# A nanobody interface with a PadR family regulator

The target is a PadR family transcriptional regulator from Streptomyces.

Target sequence: MSLNAPQGPEGPDTAPAAAPLPRLGWRTQSVLYVLLNDPTREVWPYWVDKRAKPRSDSAPILKRLAQAGWLTVRRETGERNARVLYRLTEAGEALAREAVQRPVKWPDNVAHHRPSS

Starting nanobody, numbered sequentially rather than by an antibody scheme: QVQLVESGGGLVQPGGSLRLSCAASGFDFSRKAMNWVRQPPGKGLEWVSHISAFLDFTTYADSVEGRFTIIRDNDKKMVYLQMTSLKTEDTAVYYCARGAFPGDPDYDLSELEYEGQGTQVTVSS

Structure prediction before any mutation:
Amino acid sequence: MSLNAPQGPEGPDTAPAAAPLPRLGWRTQSVLYVLLNDPTREVWPYWVDKRAKPRSDSAPILKRLAQAGWLTVRRETGERNARVLYRLTEAGEALAREAVQRPVKWPDNVAHHRPSS
Amino acid sequence: QVQLVESGGGLVQPGGSLRLSCAASGFDFSRKAMNWVRQPPGKGLEWVSHISAFLDFTTYADSVEGRFTIIRDNDKKMVYLQMTSLKTEDTAVYYCARGAFPGDPDYDLSELEYEGQGTQVTVSS
């Protein structure tokens, strides 16, 4: 009967403080443009949705950004229709500034946020 | 304390040009998106243009696209609106305002932060 080997020194579940996203598509870049418009404010999914171009469902993107440490997240207290509120972290803002400058393929027929070249 | 001071308005004939200025102080200008919003006589506020806090990304109302250009200078803490091909419909008091551009212009203009008295633009023959 073999004894269990000891676990190695590297832990299996290293949580990132803020990490690059595994994928960057145009929908995520669109959301990041909206956040960088006023990077110090709290936002919620509907607030982002109506500003994204093209308009999109940002809730899954905001959740993934928060899980990656790019956003803080909190729920409003005491509200009947409490919103989930997100805000860029300092590290998340730096990563977002880099990410919006990466080339991505955009749909041909939609108006979208992009810096002028 | 936060200040926004609009200037550069005046009387101009249709087809003319003006450049509006907004001098900002009392906040971290480089981290705030800036907007131009106008109030035509006897009407409510109408969003005109925005410039982002980062990379100078710009958007325009359909009525002014191709004629107006928003510019920011973070070193001088200035926002400009270069207006060309002016029409009588452009007659309004013009304000600069802080904050992200409106998603739904009918509902979101009150979310912008206004501090100045505006500058009058009058386009008349």
């Amino acid at each position: 009967m073999s004894l269990n080997a000891p676990q190695g020194p590297e832990g299996p579940d290293t949580a990132p403080a803020a990490a690059p996203l595994p994928r960057l598509g145009w929908r995520t870049q669109s959301v990041l443009y909206v956040l960088l418009n006023d990077p110090t404010r709290e936002v919620w999914p509907y607030w982002v949705d109506k500003r994204a171009k093209p308009r999109s469902d940002s809730a899954p993107i905001l959740k993934r950004l928060a899980q990656a440490g790019w956003l803080t997240v909190r729920r409003e207290t005491g509200e009947r229709n409490a919103r989930v509120l997100y805000r860029l972290t300092e590290a998340g803002e730096a990563l977002a500034r880099e990410a919006v400058q990466r080339p991505v393929k955009w749909p041909d027929n939609v108006a979208h946020h992009r810096p002028s070249s | 304390q936060v200040q926004l001071v609009e200037s550069g308005g005046g009387l101009v004939q249709p087809g003319g040009s003006l450049r509006l200025s907004c001098a900002a102080s009392g906040f971290d200008f480089s981290r705030k998106a800036m907007n131009w919003v106008r109030q035509p006589p006897g009407k409510g506020l109408e969003w005109v243009s925005h410039i982002s806090a980062f990379l100078d990304f710009t958007t325009y109302a359909d009525s002014v696209e191709g004629r107006f250009t928003i510019i920011r200078d973070n070193d001088k803490k200035m926002v400009y609106l270069q207006m060309t091909s002016l029409k009588t419909e452009d007659t309004a008091v013009y304000y600069c305002a802080r904050g992200a551009f409106p998603g739904d212009p009918d509902y979101d203009l009150s979310e912008l932060e206004y501090e100045g008295q505006g500058t009058q633009v009058t386009v008349s023959s």

Every structure and every effect on binding here is a computational prediction, not a measurement.

## The binder's second loop and its neighbours

Trial 1. Carrying Ser52Arg and Leu55Thr, the nanobody is probably a weaker binder than the starting design, which remains the running best. Both positions lie in its second binding loop, CDR2. Ser52 originally rests against target Asn37, and Leu55 against target Gln101 and Pro115. The variant cannot be placed reliably on the target. A long arginine may crowd Asn37, and threonine offers less nonpolar surface than leucine, but the two effects cannot be separated.

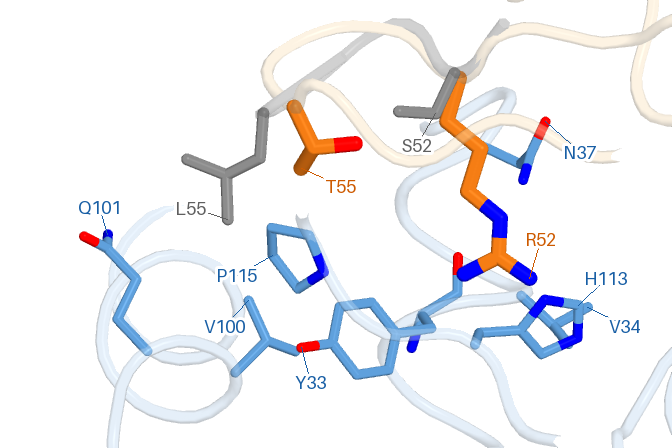
Ser52Arg and Leu55Thr laid onto the earlier design's pose near target Asn37, Gln101 and Pro115, with old side chains gray, new ones orange and target residues blue. Each close-up shows one of several predicted models, with close polar atoms joined by dashes; the text follows the consensus of the predictions, so the two can differ.

Trial 2. The short version for Phe54Thr with Pro102Ile: likely much worse binding. In the running best, the ring of binder Phe54 lies against Leu36, Arg97 and Val100, all in target helices, while Pro102 in the third loop, CDR3, only grazes target Arg51. No dependable pose emerges for the variant. Leucine, valine and the hydrocarbon stem of arginine make a largely nonpolar patch, which a small, polar threonine probably covers poorly.

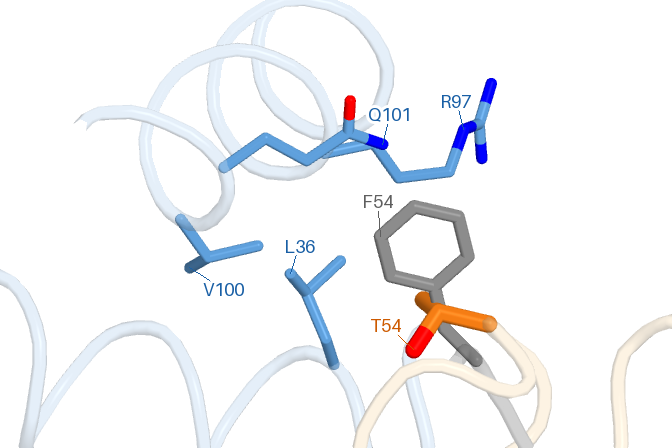
Phe54Thr beside target Leu36, Arg97, Val100 and Gln101.

Trial 3. Phe54Ser and Glu111Leu together are predicted to make the binder bind the target far worse. Its position becomes uncertain, so only the old contacts guide us. Serine has even less surface than threonine to offer the patch under Phe54. Binder Glu111, in CDR3, forms a hydrogen bond to target Trp47 and a salt bridge with target Arg51, and a leucine side chain can make neither. Either loss could account for the result.

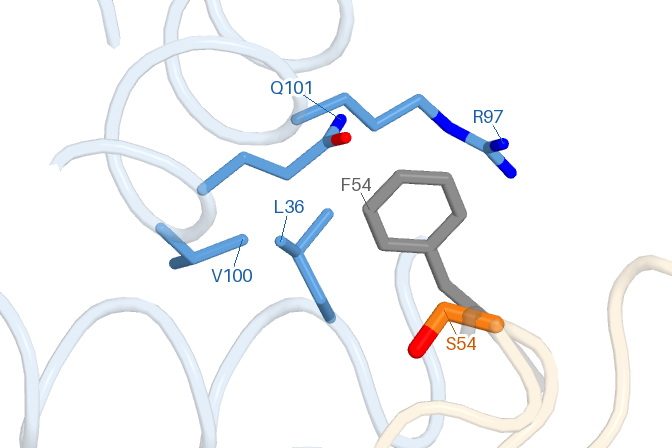
Phe54Ser laid onto the earlier design's pose, with target Leu36, Arg97 and Val100.

## The first loop and target Glu93

Trial 4. After Arg31Val and Thr59Gln, the binder is expected to hold the target much more loosely than the running best does. Arg31, in the first loop, CDR1, forms a salt bridge with Glu93 on a target helix, whereas binder Thr59 hardly reaches target Lys53. The variant has no well-defined binding geometry. Valine is short and uncharged, so losing the charge pair is the more plausible cause.

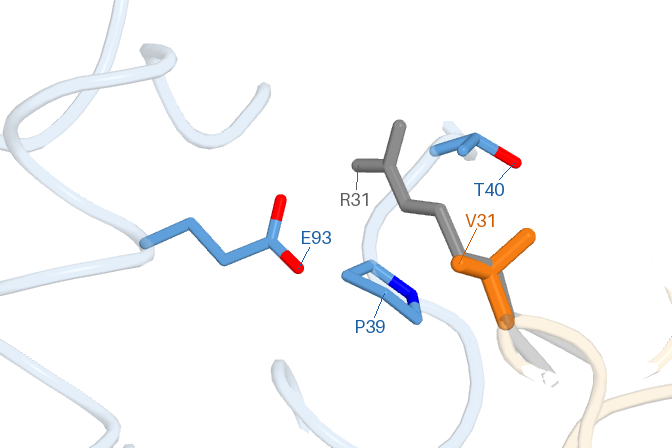
Arg31Val laid onto the earlier design's pose, with target Pro39, Thr40 and Glu93.

Trial 5. If Arg31Tyr and Leu55Phe are introduced, binding is predicted to weaken greatly. Again the complex is too uncertain for new contacts to be read. Tyrosine is large but has no positive charge to offer target Glu93, and a rigid phenylalanine may fit poorly where leucine meets target Gln101 and Pro115. The starting design is still the running best.

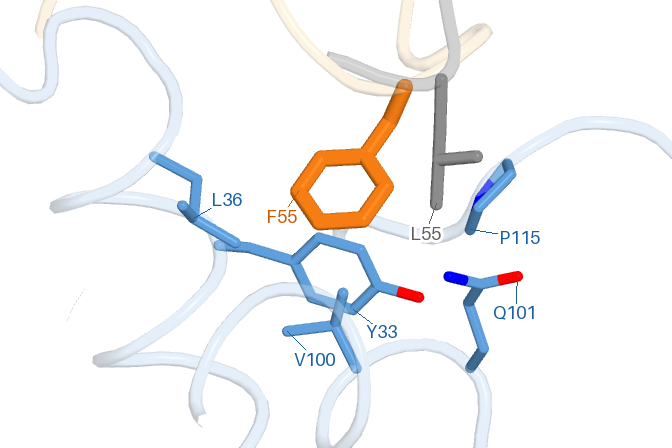
Leu55Phe laid onto the earlier design's pose, with target Tyr33, Gln101 and Pro115 among the residues drawn.

## The second and third loops

Trial 6. What the Phe57Arg and Gly103Pro variant does to predicted binding is improve it greatly, and it becomes the running best. Binder Phe57 lies against target His113 and Arg114, while the new arginine lies against target Pro115. In CDR3, Gly103 only brushes target Lys50 and Arg51, but proline settles against both. Its ring adds surface and restricts the backbone, which may hold the loop in a useful shape.

The surroundings shift too. Binder Ala33 trades its backbone hydrogen bond with target Asn37 for a hydrogen bond and packing with target Asp38. Binder Phe54 gains target Tyr33, and binder Leu55 loses both its contacts. Neither replacement can take the credit alone.

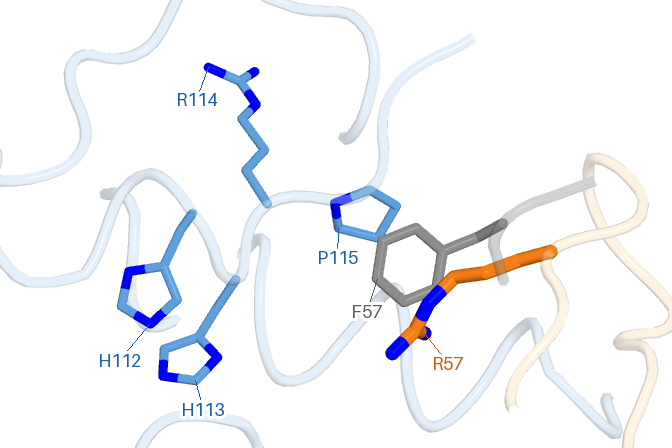
Phe57Arg beside target His112, His113, Arg114 and Pro115.

Trial 7. Carrying Ser52Gly and Tyr107Glu, the nanobody is probably a stronger binder than the running best, and both replacements are kept. Glycine gives up most of serine's contact with target Asn37, and neither residue at binder position 107 touches the target steadily. The gain appears elsewhere, as a salt bridge from binder Glu111 to target Arg41. The local contacts do not explain the result, though extra room beside Asn37 or added negative charge near a basic surface might help.

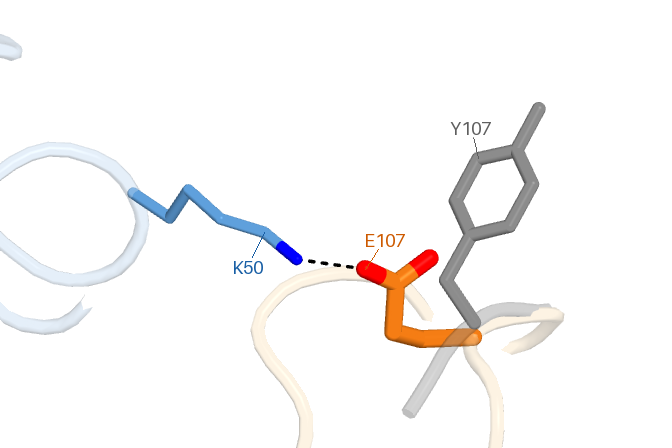
Tyr107Glu, shown with target Lys50.

Trial 8. The short version for Ala53Val with Phe54Arg: likely far worse binding. In the running best, binder Ala53 makes a backbone-to-backbone hydrogen bond with target Asn37 and sits against target Pro39, while Phe54 covers target Tyr33, Leu36, Arg97 and Val100. The variant finds no convincing placement. Arginine would bring a positive charge into that mostly nonpolar patch, right beside Arg97, and a branched valine may disturb the close backbone approach.

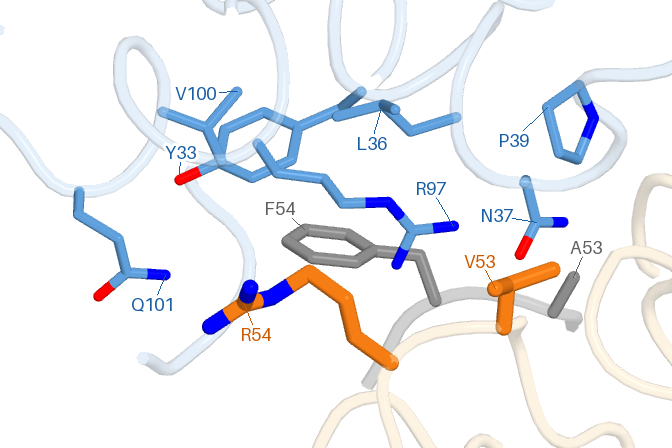
Phe54Arg and Ala53Val, with target Tyr33, Leu36, Asn37, Pro39, Arg97 and Val100.

## Around target Asn37, Trp47 and Arg51

Trial 9. Arg31His and Phe101Lys are predicted to make the binder bind much worse. Histidine keeps the contact that Arg31 now has with target Thr40 and adds target Pro39, but the salt bridge to target Glu93 becomes a hydrogen bond. Binder Phe101 lies against target Asn37 and Arg51, with a backbone hydrogen bond to the latter, whereas lysine scarcely meets either. Binder Ala100 also loses its packing with target Asp38. A weaker link to Glu93 and repulsion between lysine and Arg51 may both contribute.

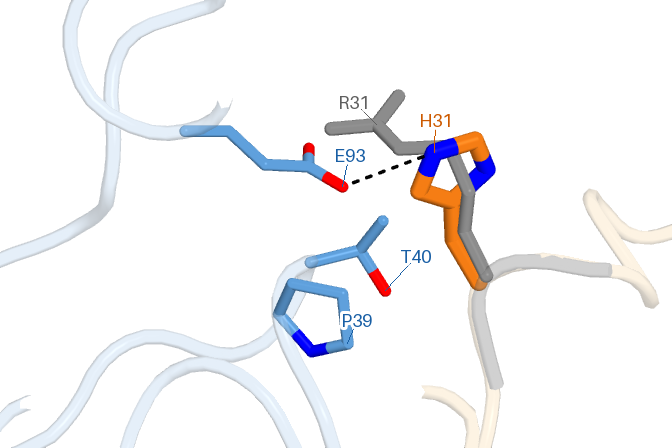
Arg31His beside target Pro39, Thr40 and Glu93.

Trial 10. After His50Asn and Phe101Pro, the binder is expected to hold the target more tightly, and this variant becomes the running best. Binder position 50 loses its hydrogen bond to target Asn37. Pro101 gives up the aromatic ring's packing but keeps the backbone hydrogen bond to target Arg51. Binder Ala33 and Ala100 also lose packing with target Asn37 and Asp38, respectively.

These losses do not explain an improvement. One possibility is that proline steadies CDR3 in its bound shape. The comparison with lysine suggests that the backbone bond at position 101 matters more than the aromatic ring.

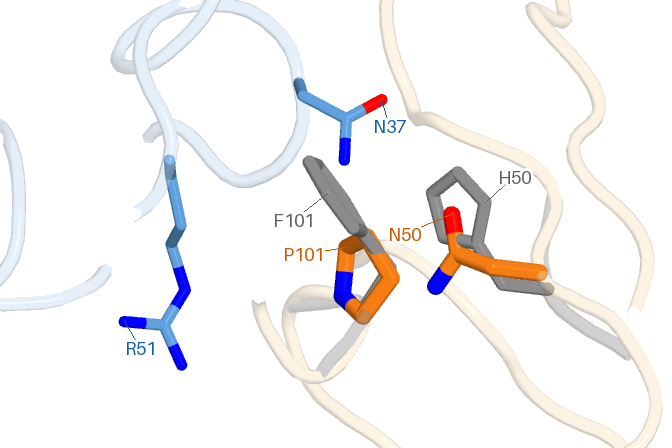
Phe101Pro and His50Asn, with target Asn37 and Arg51.

Trial 11. If Lys32Tyr and Glu111Leu are introduced, binding is predicted to weaken sharply. Binder Lys32 forms a salt bridge with target Asp38, while tyrosine leans on target Thr40 instead. Leu111 loses the hydrogen bond to target Trp47 and the salt bridge to target Arg51, and only skims target Arg41, Trp44 and Trp47. Binder Ala100 regains packing with Asp38, but the added packing seems a poor exchange for the charge pairs.

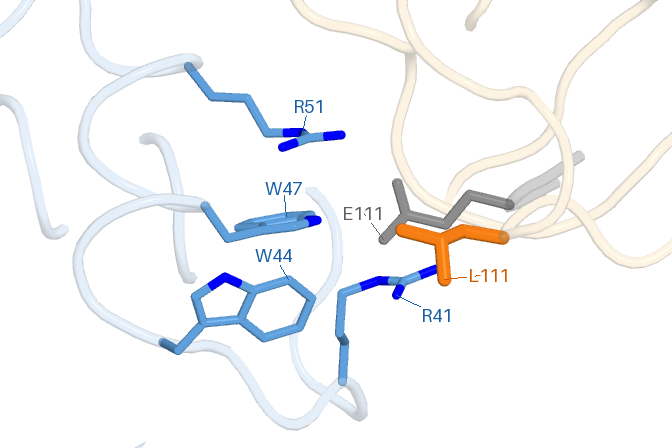
Glu111Leu among target Arg41, Trp44, Trp47 and Arg51.

Trial 12. What the Ala100Gly and Glu111Asp variant does to predicted binding, relative to the running best, is reduce it. Aspartate keeps the bonds to target Trp47 and Arg51 and also pairs with target Arg41, so the acidic role appears intact. Glycine loses alanine's packing against Trp47 and its backbone hydrogen bond to target Asp38. The contacts point toward the missing methyl group and a looser backbone at position 100, although the trial does not isolate that replacement.

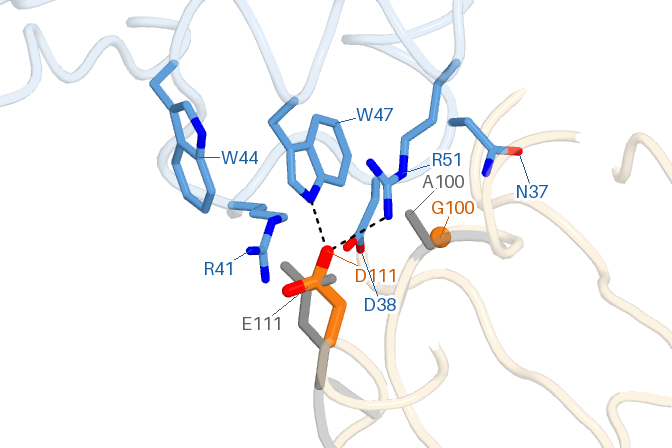
Glu111Asp and Ala100Gly, with target Asp38, Arg41, Trp47 and Arg51.

## The target loop at Asp38 and the nearby helices

Trial 13. Carrying Arg31Lys and Ala53Gly, the nanobody is probably a weaker binder than the running best. Lysine preserves the salt bridge to target Glu93 and the contact with target Thr40. Glycine keeps the backbone bond to target Asn37 but no longer rests on target Pro39, and binder Phe54 loses target Tyr33. Binder Lys32, Ala33 and Asn50 gain contacts around target Asn37 and Asp38, apparently without compensating. The methyl group of Ala53 may help seat CDR2, or lysine may be an imperfect substitute for arginine.

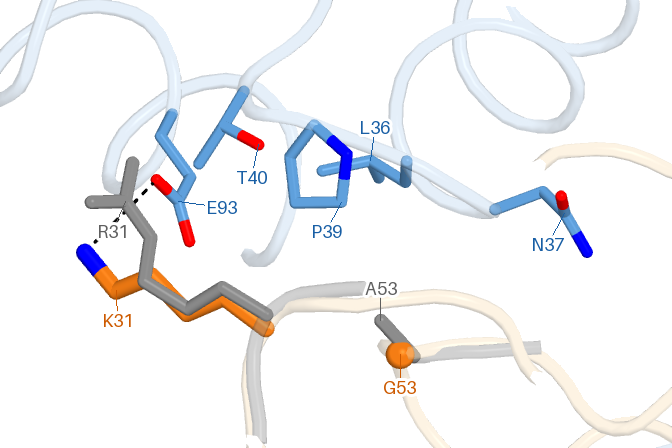
Arg31Lys and Ala53Gly, with target Asn37, Pro39, Thr40 and Glu93.

Trial 14. The short version for Ala33Lys with Pro103Glu: likely much worse binding. Binder Ala33 nestles against target Asp38 with a backbone hydrogen bond, and Pro103 lies against target Lys50 and Arg51. Both new charges look complementary to these neighbours, yet no trustworthy pose results. Lysine may be too long for the space, and glutamate gives up proline's hold on the backbone. An opposite charge nearby does not guarantee a fit.

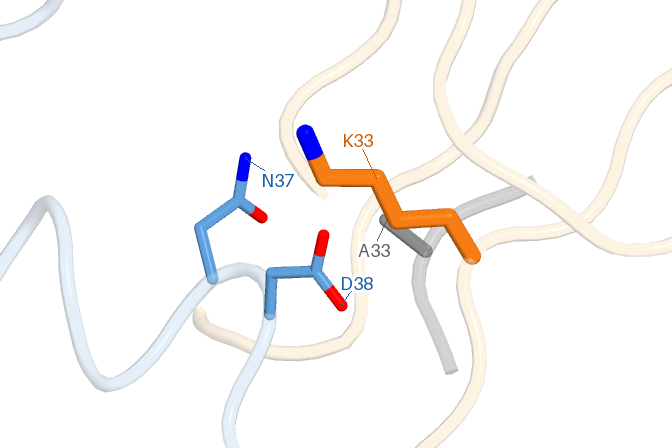
Ala33Lys beside target Asn37 and Asp38.

Trial 15. With Phe54Tyr and Glu107Asp, the binder is predicted to bind about as well as the running best, which stays unchanged. Tyrosine covers target Tyr33, Leu36, Arg97 and Val100 just as phenylalanine does. Binder Glu107 is only at the fringe of target Lys50, and aspartate has no steady partner. Set beside threonine, serine and arginine, tyrosine suggests that the aromatic ring is what counts at position 54.

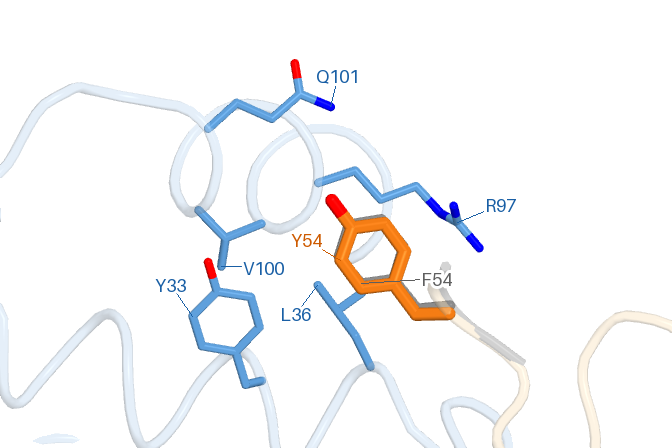
Phe54Tyr against target Tyr33, Leu36, Arg97 and Val100.

Trial 16. After Ala53Arg and Gly99Tyr, the binder is expected to hold the target far more loosely than the running best does. Binder Ala53 sits close against target Asn37 and Pro39, and Gly99 lightly touches target Asp38. The variant's placement is unresolved. Both replacements add considerable bulk, which could keep the two backbones apart or distort the binder's own loops.

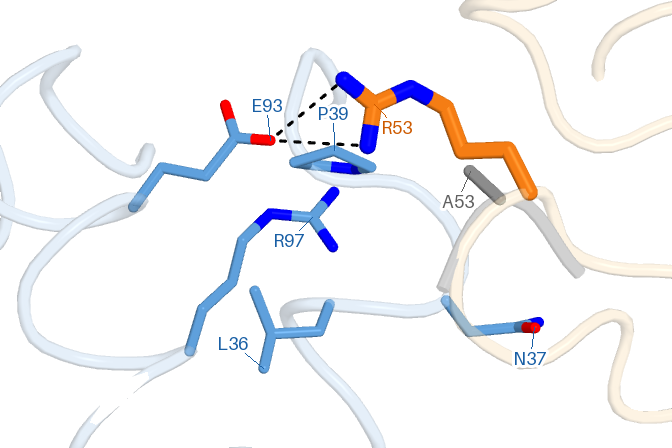
Ala53Arg, with target Leu36, Asn37, Pro39, Glu93 and Arg97.

Trial 17. If Gly52Thr and Ala100Asn are introduced, binding is predicted to weaken greatly. Threonine presses on target Asn37, which glycine hardly touches. Asn100 still meets target Trp47 but loses the backbone hydrogen bond to target Asp38. Although binder Lys32 gains packing with Asp38, binder Ala33 loses both its bond and its packing there, and Ala53 leaves target Pro39. The larger side chains seem to lever the binder off this loop.

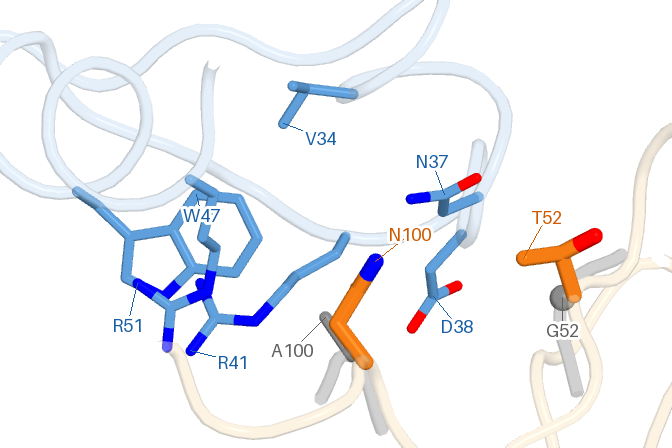
Ala100Asn and Gly52Thr, with target Asn37, Asp38 and Trp47 among the residues drawn.

## The whole interface

The best design overall is the variant from trial 10, predicted to bind far better than the start. It carries His50Asn, Ser52Gly, Phe57Arg, Phe101Pro, Gly103Pro and Tyr107Glu.

Its sequence: QVQLVESGGGLVQPGGSLRLSCAASGFDFSRKAMNWVRQPPGKGLEWVSNIGAFLDRTTYADSVEGRFTIIRDNDKKMVYLQMTSLKTEDTAVYYCARGAPPPDPDEDLSELEYEGQGTQVTVSS

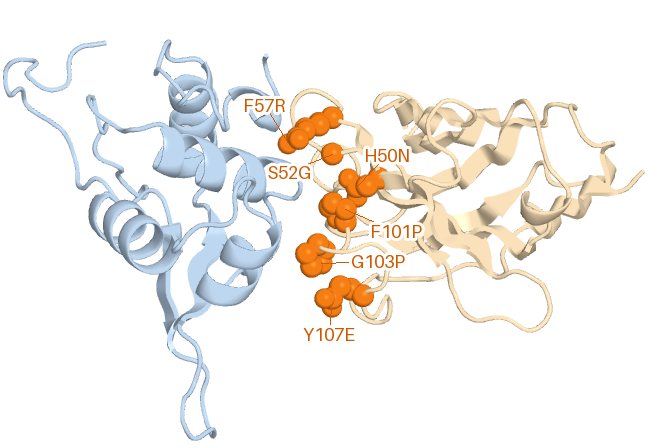
The whole final complex, with the target pale blue, the binder pale orange and the side chains that differ from the start as orange spheres.

The predictions favor an aromatic ring, phenylalanine or tyrosine, at binder position 54 to cover target Tyr33, Leu36, Arg97 and Val100. They also favor matched charges: arginine at 31 for target Glu93, lysine at 32 for target Asp38, and an acidic residue at 111 for target Arg51 and Trp47. Where the binder approaches target Asn37 to Pro39, small residues fare best, with alanine at 33, 53 and 100 combining backbone hydrogen bonds with close packing, and glycine at 52 leaving room.

Prolines at binder positions 101 and 103 suit the target helix bearing Lys50 and Arg51, and Arg57 adds a contact with target Pro115. Because every replacement is tested with a partner, these individual preferences remain inferences. The predictions disfavor small polar or charged residues at 54, removal of the salt bridges, lysine at 101, and either added bulk or glycine in place of the closely packed alanines where these are tried.